Engineering a nanobody against ribosomal protein bS20

The nanobody covered a mostly helical surface of bS20, a protein of the bacterial small ribosomal subunit. Leucine, valine and alanine side chains lay there among charged and polar ones. All structures and changes in binding described here came from computation, not experiment.

Target sequence: MPHNKSCKKRVKTNEVRRQRNAARGSRMRHTLRDSRTMVQGATEALGDEQLGQVQLTAALLDRMHSKGLIHRNKAARLKSRLVRQAAAAGKN

Starting nanobody: QVQLVESGGGLVQAEGSLRLSCLVSGDISDNAFMGWYRQAPGKQREFVARILGDDATVYADSVRGRFTISKDNSKKTLYLQMGSLQPEDTAVYYCRLLGFGAYWGQGTQVTVSS

Predicted complex (target, then binder):
């Protein structure tokens, strides 16, 4: 039983999903850190390219929530904090 | 492909109020960042207000306390509530989508008479 193709395929499929979710989590953390660093280092209001990057990061957080990889409250908090920092970037 | 259509401009007396609307058509993210700009005759286009997300707002100093930017995601509409209007607020007002794929509306004229 453990050696038939159906059983081996199911075990391998579970491992592939686990690795994919871990990679998604790592990508989220790296993307969020890069956007926070960009925003916190800004000396003037963000231009279209930088705001586009903030939008992509916000969309990634929404996708991580919709896939069940982070809780709704975590996604909302991370997004709100990043967006507020982006709005305040470069304030006199 | 996105289109922005402004409305609500017109002629108003000083100290009056107007509300501008910008209807967004096309497929845009709920995370879209938007703003209002204006161009007075003989002047460069200038920033008025922007909203990032649902409530992260920034205003030009010249309009702070008099103008309020807001949006209604369900109606895909951006608003600018303008109060205490002065002749210096006379301009064409433009709605703008910020970030990647930035777009401008065609503008709506606001004229404030003394």
């Amino acid at each position: 039983m453990p050696h038939n193709k159906s059983c081996k395929k199911r075990v391998k499929t579970n491992e592939v999903r686990r690795q994919r979710n871990a990679a998604r989590g790592s990508r989220m953390r790296h993307t969020l850190r890069d956007s926070r660093t960009m925003v916190q280092g800004a000396t003037e209001a963000l231009g279209d390219e930088q705001l586009g990057q903030v939008q992509l990061t916000a969309a990634l957080l929404d996708r991580m929530h919709s896939k069940g990889l982070i809780h709704r409250n975590k996604a909302a908090r991370l997004k709100s904090r990043l967006v507020r920092q982006a709005a305040a970037a470069g304030k006199n | 492909q996105v289109q922005l259509v402004e409305s609500g401009g017109g002629l108003v007396q000083a100290e009056g109020s107007l509300r501008l609307s910008c209807l967004v058509s096309g497929d845009i993210s709920d995370n879209a960042f938007m703003g209002w700009y204006r161009q007075a005759p003989g002047k460069q286009r200038e920033f008025v207000a922007r909203i990032l997300g649902d409530d992260a707002t920034v205003y030009a100093d010249s309009v702070r306390g008099r103008f309020t930017i807001s949006k209604d995601n369900s109606k895909k509409t951006l608003y600018l509530q303008m109060g205490s209007l002065q002749p210096e607020d006379t301009a064409v007002y433009y709605c703008r989508l910020l970030g990647f794929g930035a777009y401008w509306g065609q503008g709506t004229q606001v004229t404030v008479s003394s």

Numbering ran sequentially along each chain, not by an antibody scheme. The starting nanobody, the first lead, set Phe33 of its CDR1 loop against target Leu51, Val54, Gln55 and Val83. Its CDR2 loop lay along target residues 83 to 87, and CDR3 reached target residues 48 to 56. Every mutation below was in the nanobody, and the residues contacted were the target's.

The first design combined Gly53Ser in CDR2 with Gly99Gln in CDR3. Gly53 had grazed Val83, and the backbone of Gly99 had hydrogen-bonded to Asp48. According to the prediction, the pair made the nanobody far worse at holding the target. No reliable binding position emerged, leaving the cause unclear.

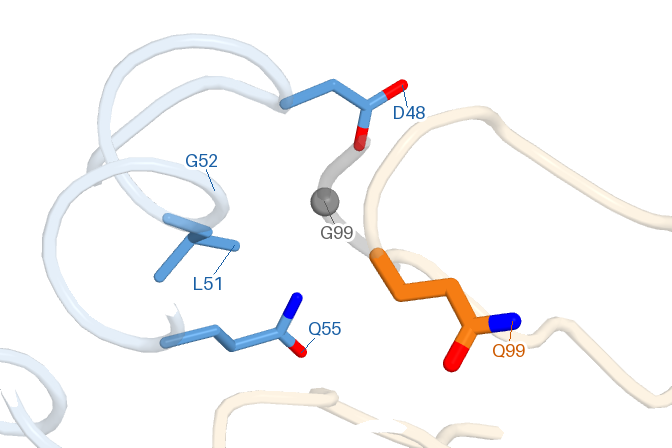
Gly99Gln laid onto the earlier pose near target Asp48 and Gln55, with the old side chain gray, the new one orange and target residues blue. Each close-up shows one of several predicted models, with close polar atoms joined by dashes; the description keeps to bonds found in a majority of the models.

The next design tried Asn31Phe, Leu98Phe and Phe100Tyr. Asn31 had hydrogen-bonded to Asp62 and Lys79, Leu98 had touched Leu51, and Phe100 had rested against Glu49, Gly52 and Leu56. With these mutations, the modelled complex weakened greatly. The nanobody shifted, and although Phe98 reached Asp48 and Leu51, the other two rings made only glancing contact. Losing the hydrogen bonds of Asn31 may have contributed.

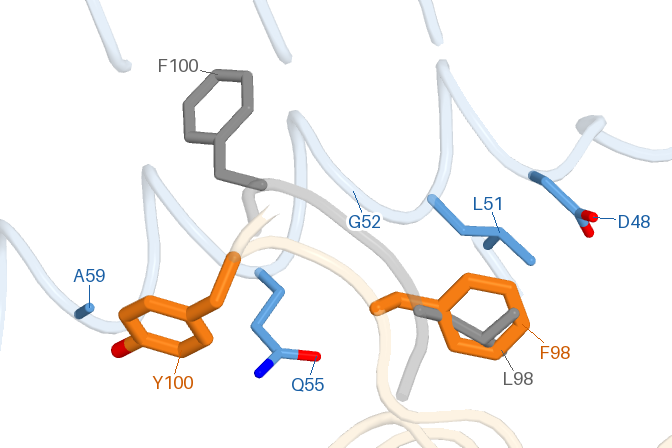
Phe100Tyr and Leu98Phe near target Asp48, Leu51 and Gln55, with the old binder laid onto the new pose.

Phe100Tyr was then joined by Asp54Phe and Ala56Tyr in CDR2. Asp54 had lacked a steady partner, while Ala56 had touched Val83 and Arg84. The set was predicted to help binding, and it became the current lead. Phe54 lay against Lys79, Ser80 and Val83, and Tyr56 spanned Val83, Arg84 and Ala87. Tyr100 only brushed Gln55, and Asn31 lost its hydrogen bonds. The CDR2 rings probably helped by covering the valine and the nonpolar stems of lysine and arginine.

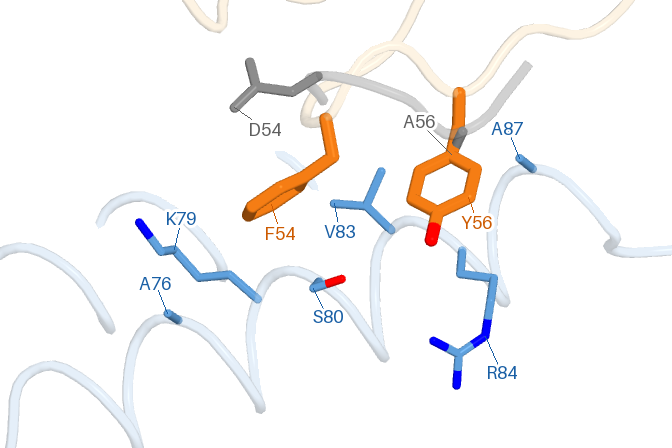
Ala56Tyr and Asp54Phe beside target Lys79, Ser80, Val83, Arg84 and Ala87.

Arg50Asp, Phe54His and Leu98Ile followed. In the current lead, Arg50 of CDR2 formed a salt bridge with Asp48, Phe54 covered Val83, and Leu98 touched Asp48 and Leu51. This variant was expected to bind far less well. Ile98 still met Leu51, but Asp50 and His54 found no stable partners, suggesting that the lost salt bridge and nonpolar cover mattered.

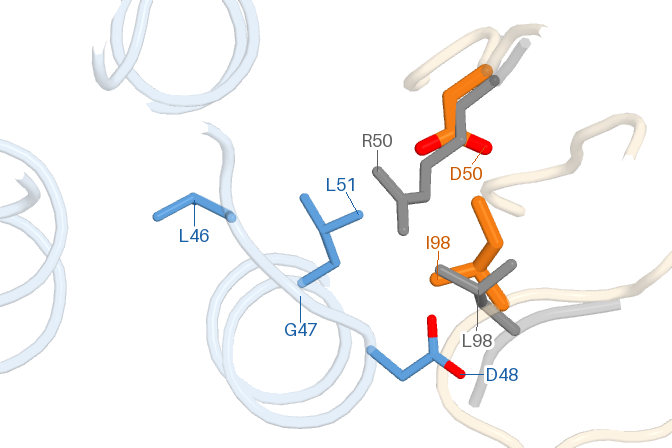
Leu98Ile and Arg50Asp near target Leu46, Asp48 and Leu51.

Another design carried Leu52Tyr in CDR2, with Gly99Gln and Ala102Ser in CDR3. Leu52 had contacted Leu51, Val83 and Ala87, Gly99 had skimmed Gln55, and Ala102 had no regular partner. The computed interface was far poorer than that of the current lead. The new residues made the same contacts as the old, and hydrogen bonds were both gained and lost elsewhere, so no clear explanation emerged.

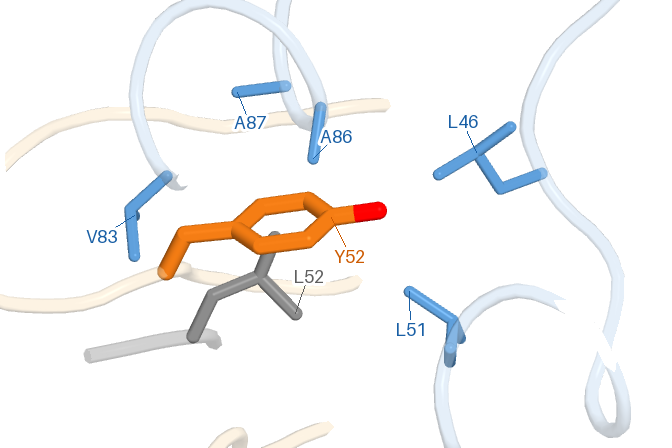
Leu52Tyr beside target Leu51, Val83 and Ala87.

Arg50Trp, Leu52Ile and Tyr56Phe altered the arginine paired with Asp48 and two residues covering Val83 and Ala87. By the prediction, they left the nanobody with a much weaker hold. The pose moved, Trp50 settled over Leu51, Val83, Ala86 and Ala87, and the nanobody's Phe33 lost several contacts. The bulky tryptophan may have displaced the interface as well as removing the salt bridge.

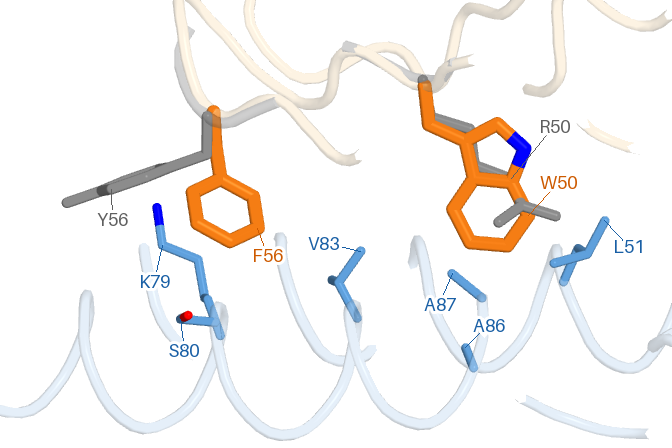
Arg50Trp and Tyr56Phe near target Leu51, Ser80, Val83 and Ala87, with the old binder laid onto the new pose.

Tyr56Arg and Tyr100Arg replaced one ring lying along Val83, Arg84 and Ala87 and another at the edge of Gln55. The modelled complex stayed about as strong as before, and the lead was retained. Arg100 grazed Leu56, while Arg56 kept contact with Val83 and Arg84 despite the nearby like charge. Its long stem probably stood in for the ring.

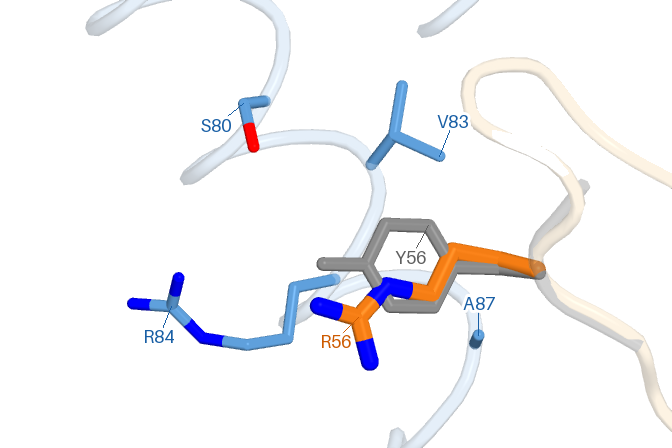
Tyr56Arg beside target Val83, Arg84 and Ala87.

Phe54Leu and Tyr56Gly changed both rings flanking Val83. When binding was computed, the pair hurt it badly. Neither replacement kept a steady contact, presumably for lack of reach.

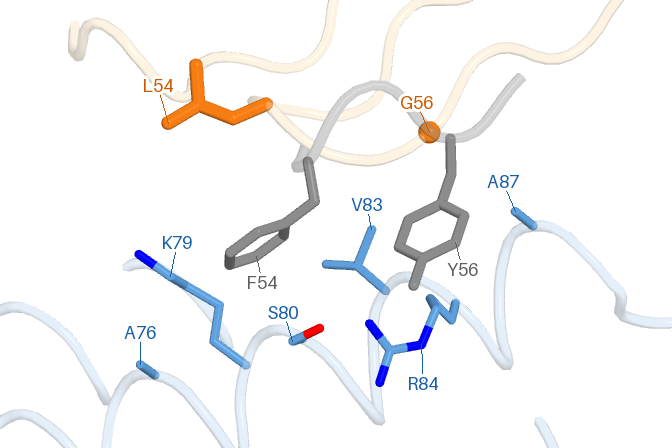
Tyr56Gly and Phe54Leu near target Lys79, Val83 and Arg84.

Phe33Asn, Phe54Ser and Tyr56Ala replaced those same rings and the one spanning Leu51, Val54, Gln55 and Val83. The result was much weaker predicted binding. The nanobody could not be placed with confidence, plausibly because so much nonpolar surface had gone.

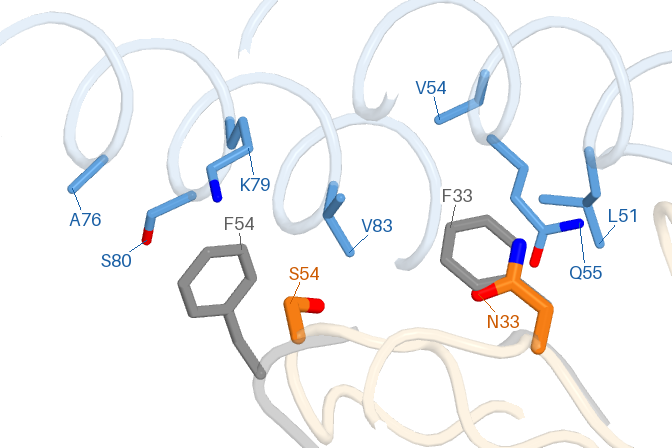
Phe33Asn and Phe54Ser laid onto the earlier pose near target Leu51, Gln55, Lys79 and Val83.

Arg50Trp was next paired with Leu98Met, changing two residues that contacted Asp48 and Leu51. The predicted interface fell far below that of the current lead. No dependable pose was found, and loss of the salt bridge was again a possible cause.

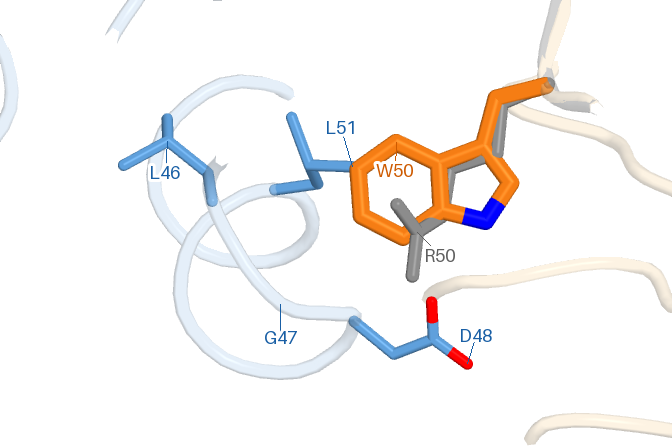
Arg50Trp laid onto the earlier pose near target Asp48 and Leu51.

Ala32Glu, Phe54Ile and Arg96His came together. Ala32 in CDR1 had brushed Gln55, Phe54 had covered Lys79, Ser80 and Val83, and Arg96 in CDR3 had formed another salt bridge with Asp48. According to the model, the nanobody became far worse at holding the target. Glu32 remained peripheral, while Ile54 and His96 lost contact. A short, branched isoleucine seemed a poor substitute for the ring.

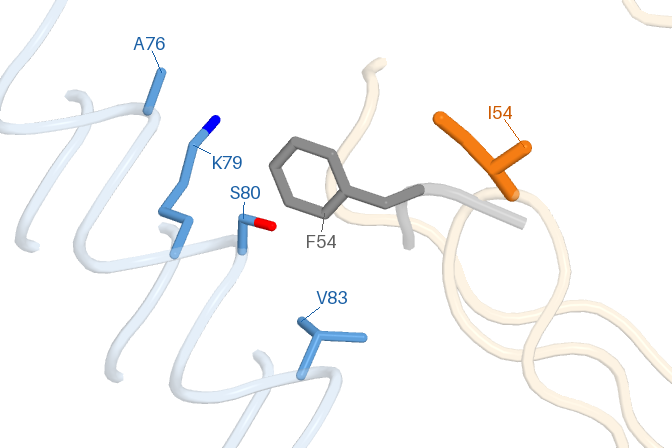
Phe54Ile near target Lys79, Ser80 and Val83.

Ala32Ser, Leu52His and Thr57Ser followed. Of the old residues, only Leu52 had made substantial contact, with Leu51, Val83 and Ala87. The changes greatly weakened the predicted complex. Its arrangement was uncertain, but polar histidine may have suited that hydrophobic patch poorly.

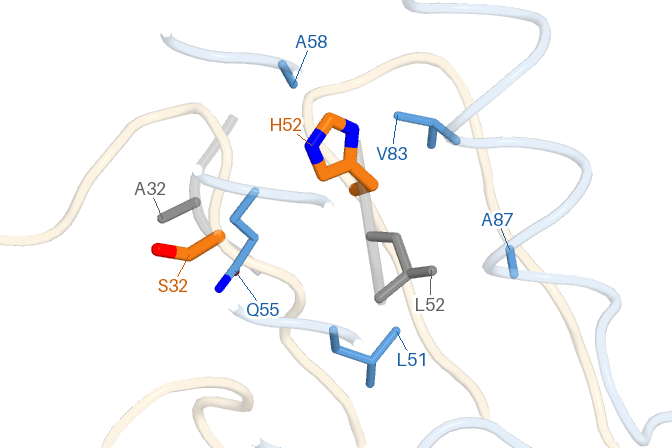
Leu52His and Ala32Ser near target Leu51, Gln55, Val83 and Ala87.

Gly53Ser and Gly99Gln returned alongside Val58Gln in CDR2. The glycines had grazed Val83 and Gln55, respectively, and Val58 had touched Ala87. This combination helped computed binding and became the current lead. Gln58 added a hydrogen bond to the backbone of Ala87, which valine's side chain could not make, and the nanobody's Asn31 regained Asp62. These bonds may have explained the gain. Ser53 and Gln99 stayed marginal, yet had failed together in the starting nanobody, so their effect apparently depended on context.

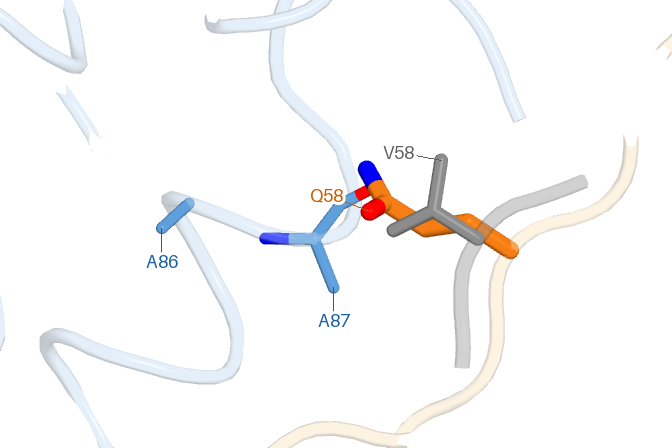
Val58Gln beside target Ala86 and Ala87.

Phe54Met and Leu98Gln changed the ring over Val83 and the leucine against Leu51 and Gln55. The variant was predicted to bind less well. Met54 kept Lys79 and Ser80 but lost Val83, and Gln98 gave up Leu51 for new hydrogen bonds to Asp48 and Gln55. Polar bonds apparently did not repay the lost hydrophobic contact.

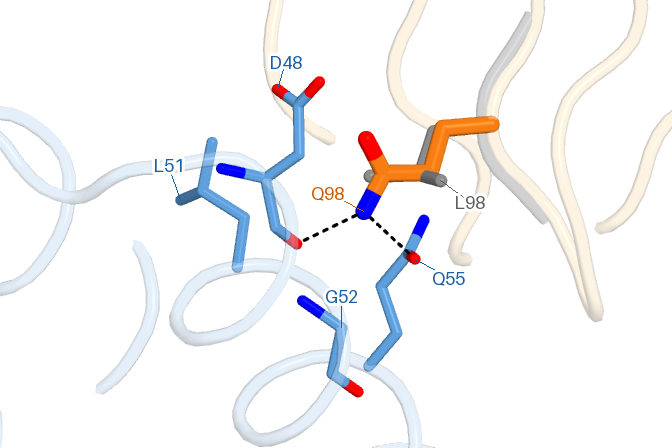
Leu98Gln near target Asp48, Leu51 and Gln55.

Leu52Asp and Tyr56Ala replaced two residues covering Val83 and Ala87. The modelled interface was far inferior to the current lead's. No convincing pose remained, perhaps because a charge now faced nonpolar residues and alanine left them uncovered.

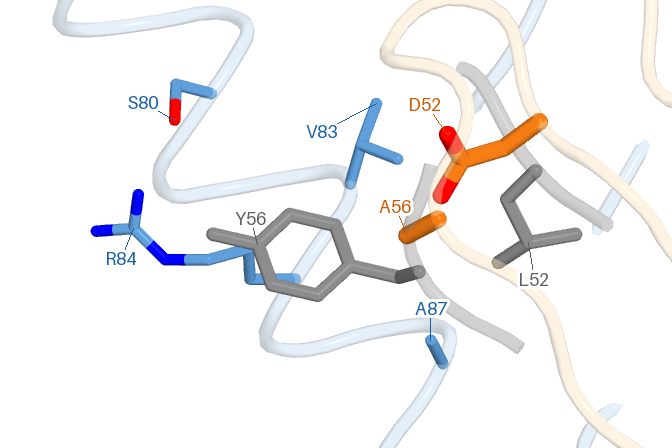
Tyr56Ala and Leu52Asp near target Val83, Arg84 and Ala87.

Phe33Lys, Ser53Gly and Phe54Asp came next. Phe33 had lain against Leu51 and Gln55, while Ser53 skimmed Val83 and Phe54 covered it. The prediction showed a much poorer grip on the target. The nanobody had no reliable position, probably because two charges had replaced hydrophobic rings.

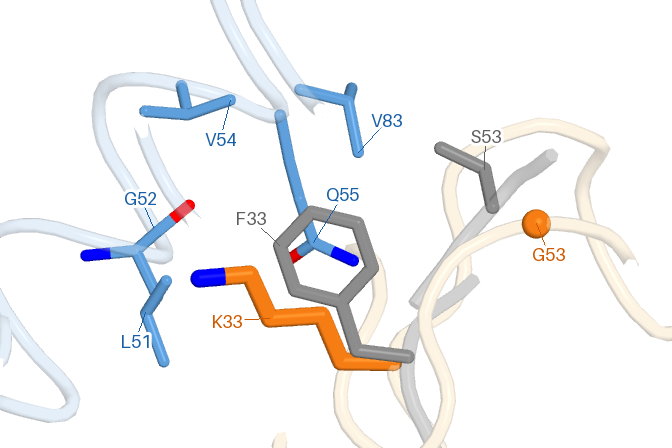
Phe33Lys and Ser53Gly laid onto the earlier pose near target Leu51, Gln55 and Val83.

Phe33Ile and Arg50Ala changed two neighbors of Leu51, which had also contacted Gln55 and Asp48, respectively. Together they sharply weakened the computed complex. Ile33 retained only Leu51, and Ala50 had no steady partner, so reduced coverage and the missing salt bridge were likely causes.

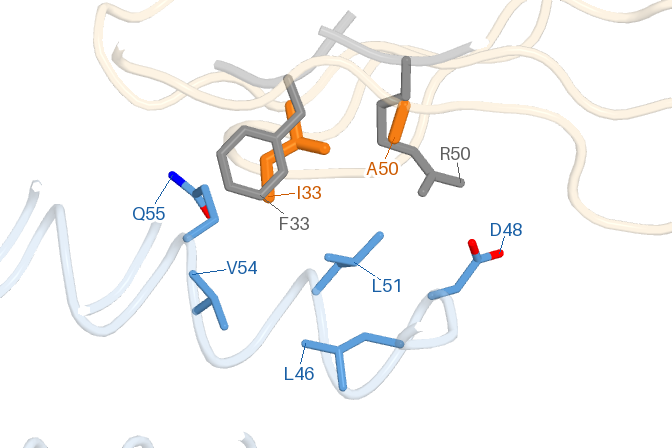
Phe33Ile and Arg50Ala near target Asp48, Leu51 and Gln55.

Asn31Gln and Leu52Ala altered a residue hydrogen-bonded to Gln55, Asp62 and Lys79 and one touching Val83 and Ala87. Evaluated in the model, they hurt binding severely. No trustworthy pose resulted. Glutamine may have been too long for those bonds, or alanine too short for its patch.

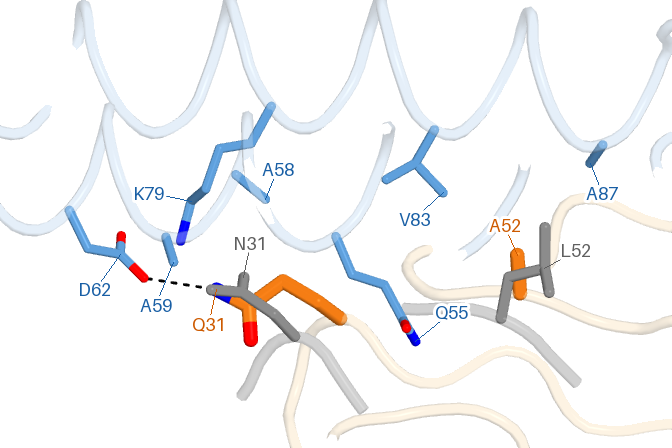
Asn31Gln and Leu52Ala near target Asp62, Lys79, Val83 and Ala87.

Leu52Tyr was then combined with Arg96Glu. Leu52 had touched Val83 and Ala87, and Arg96 had paired with Asp48. This variant was predicted to bind better and became the current lead. Tyr52 also reached Leu51, while the nanobody's Phe33 regained Val83 and its Tyr56 hydrogen-bonded to Ser80, although Gln58 lost its bond to Ala87. Fuller hydrophobic coverage may have outweighed placing Glu96 near the like charge of Asp48. Tyr52 had also appeared in a much poorer design, however, and neither mutation was tested alone.

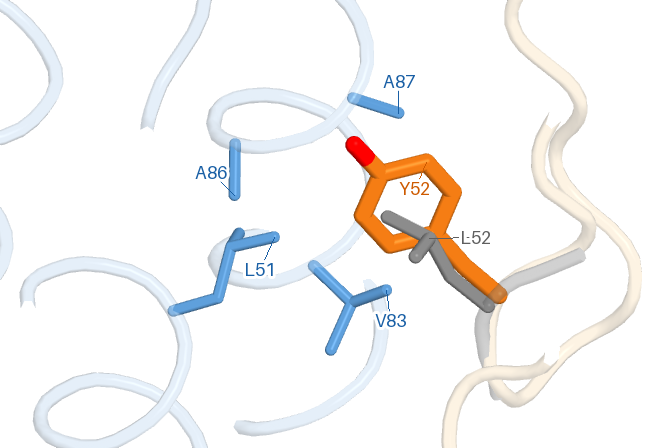
Leu52Tyr beside target Leu51, Val83, Ala86 and Ala87.

This design was the best overall, with a confidently modelled interface and far better predicted binding than the start. It carried Leu52Tyr, Gly53Ser, Asp54Phe, Ala56Tyr, Val58Gln, Arg96Glu, Gly99Gln and Phe100Tyr.

Final nanobody: QVQLVESGGGLVQAEGSLRLSCLVSGDISDNAFMGWYRQAPGKQREFVARIYSFDYTQYADSVRGRFTISKDNSKKTLYLQMGSLQPEDTAVYYCELLQYGAYWGQGTQVTVSS

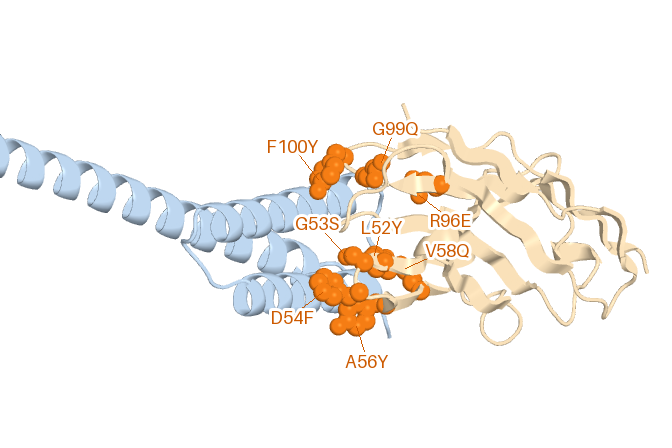
The final complex, with the target pale blue, the nanobody pale orange and side chains differing from the start as orange spheres.

Since mutations always came in groups, the lessons were inferences. The predictions favored covering target Leu51, Val83 and Ala87 with large nonpolar side chains: Phe33, Leu98, and tyrosine or leucine at nanobody position 52. Along target Lys79 to Arg84, they favored Phe54 and a long residue at position 56, where tyrosine served and arginine was tolerated. Around this core, they favored Arg50 paired with target Asp48 and Asn31 within reach of target Asp62 and Lys79, whereas the salt bridge from position 96 proved dispensable. They argued against replacing Arg50, shrinking the aromatic residues, or putting small or strongly polar side chains at positions 33, 52 and 54.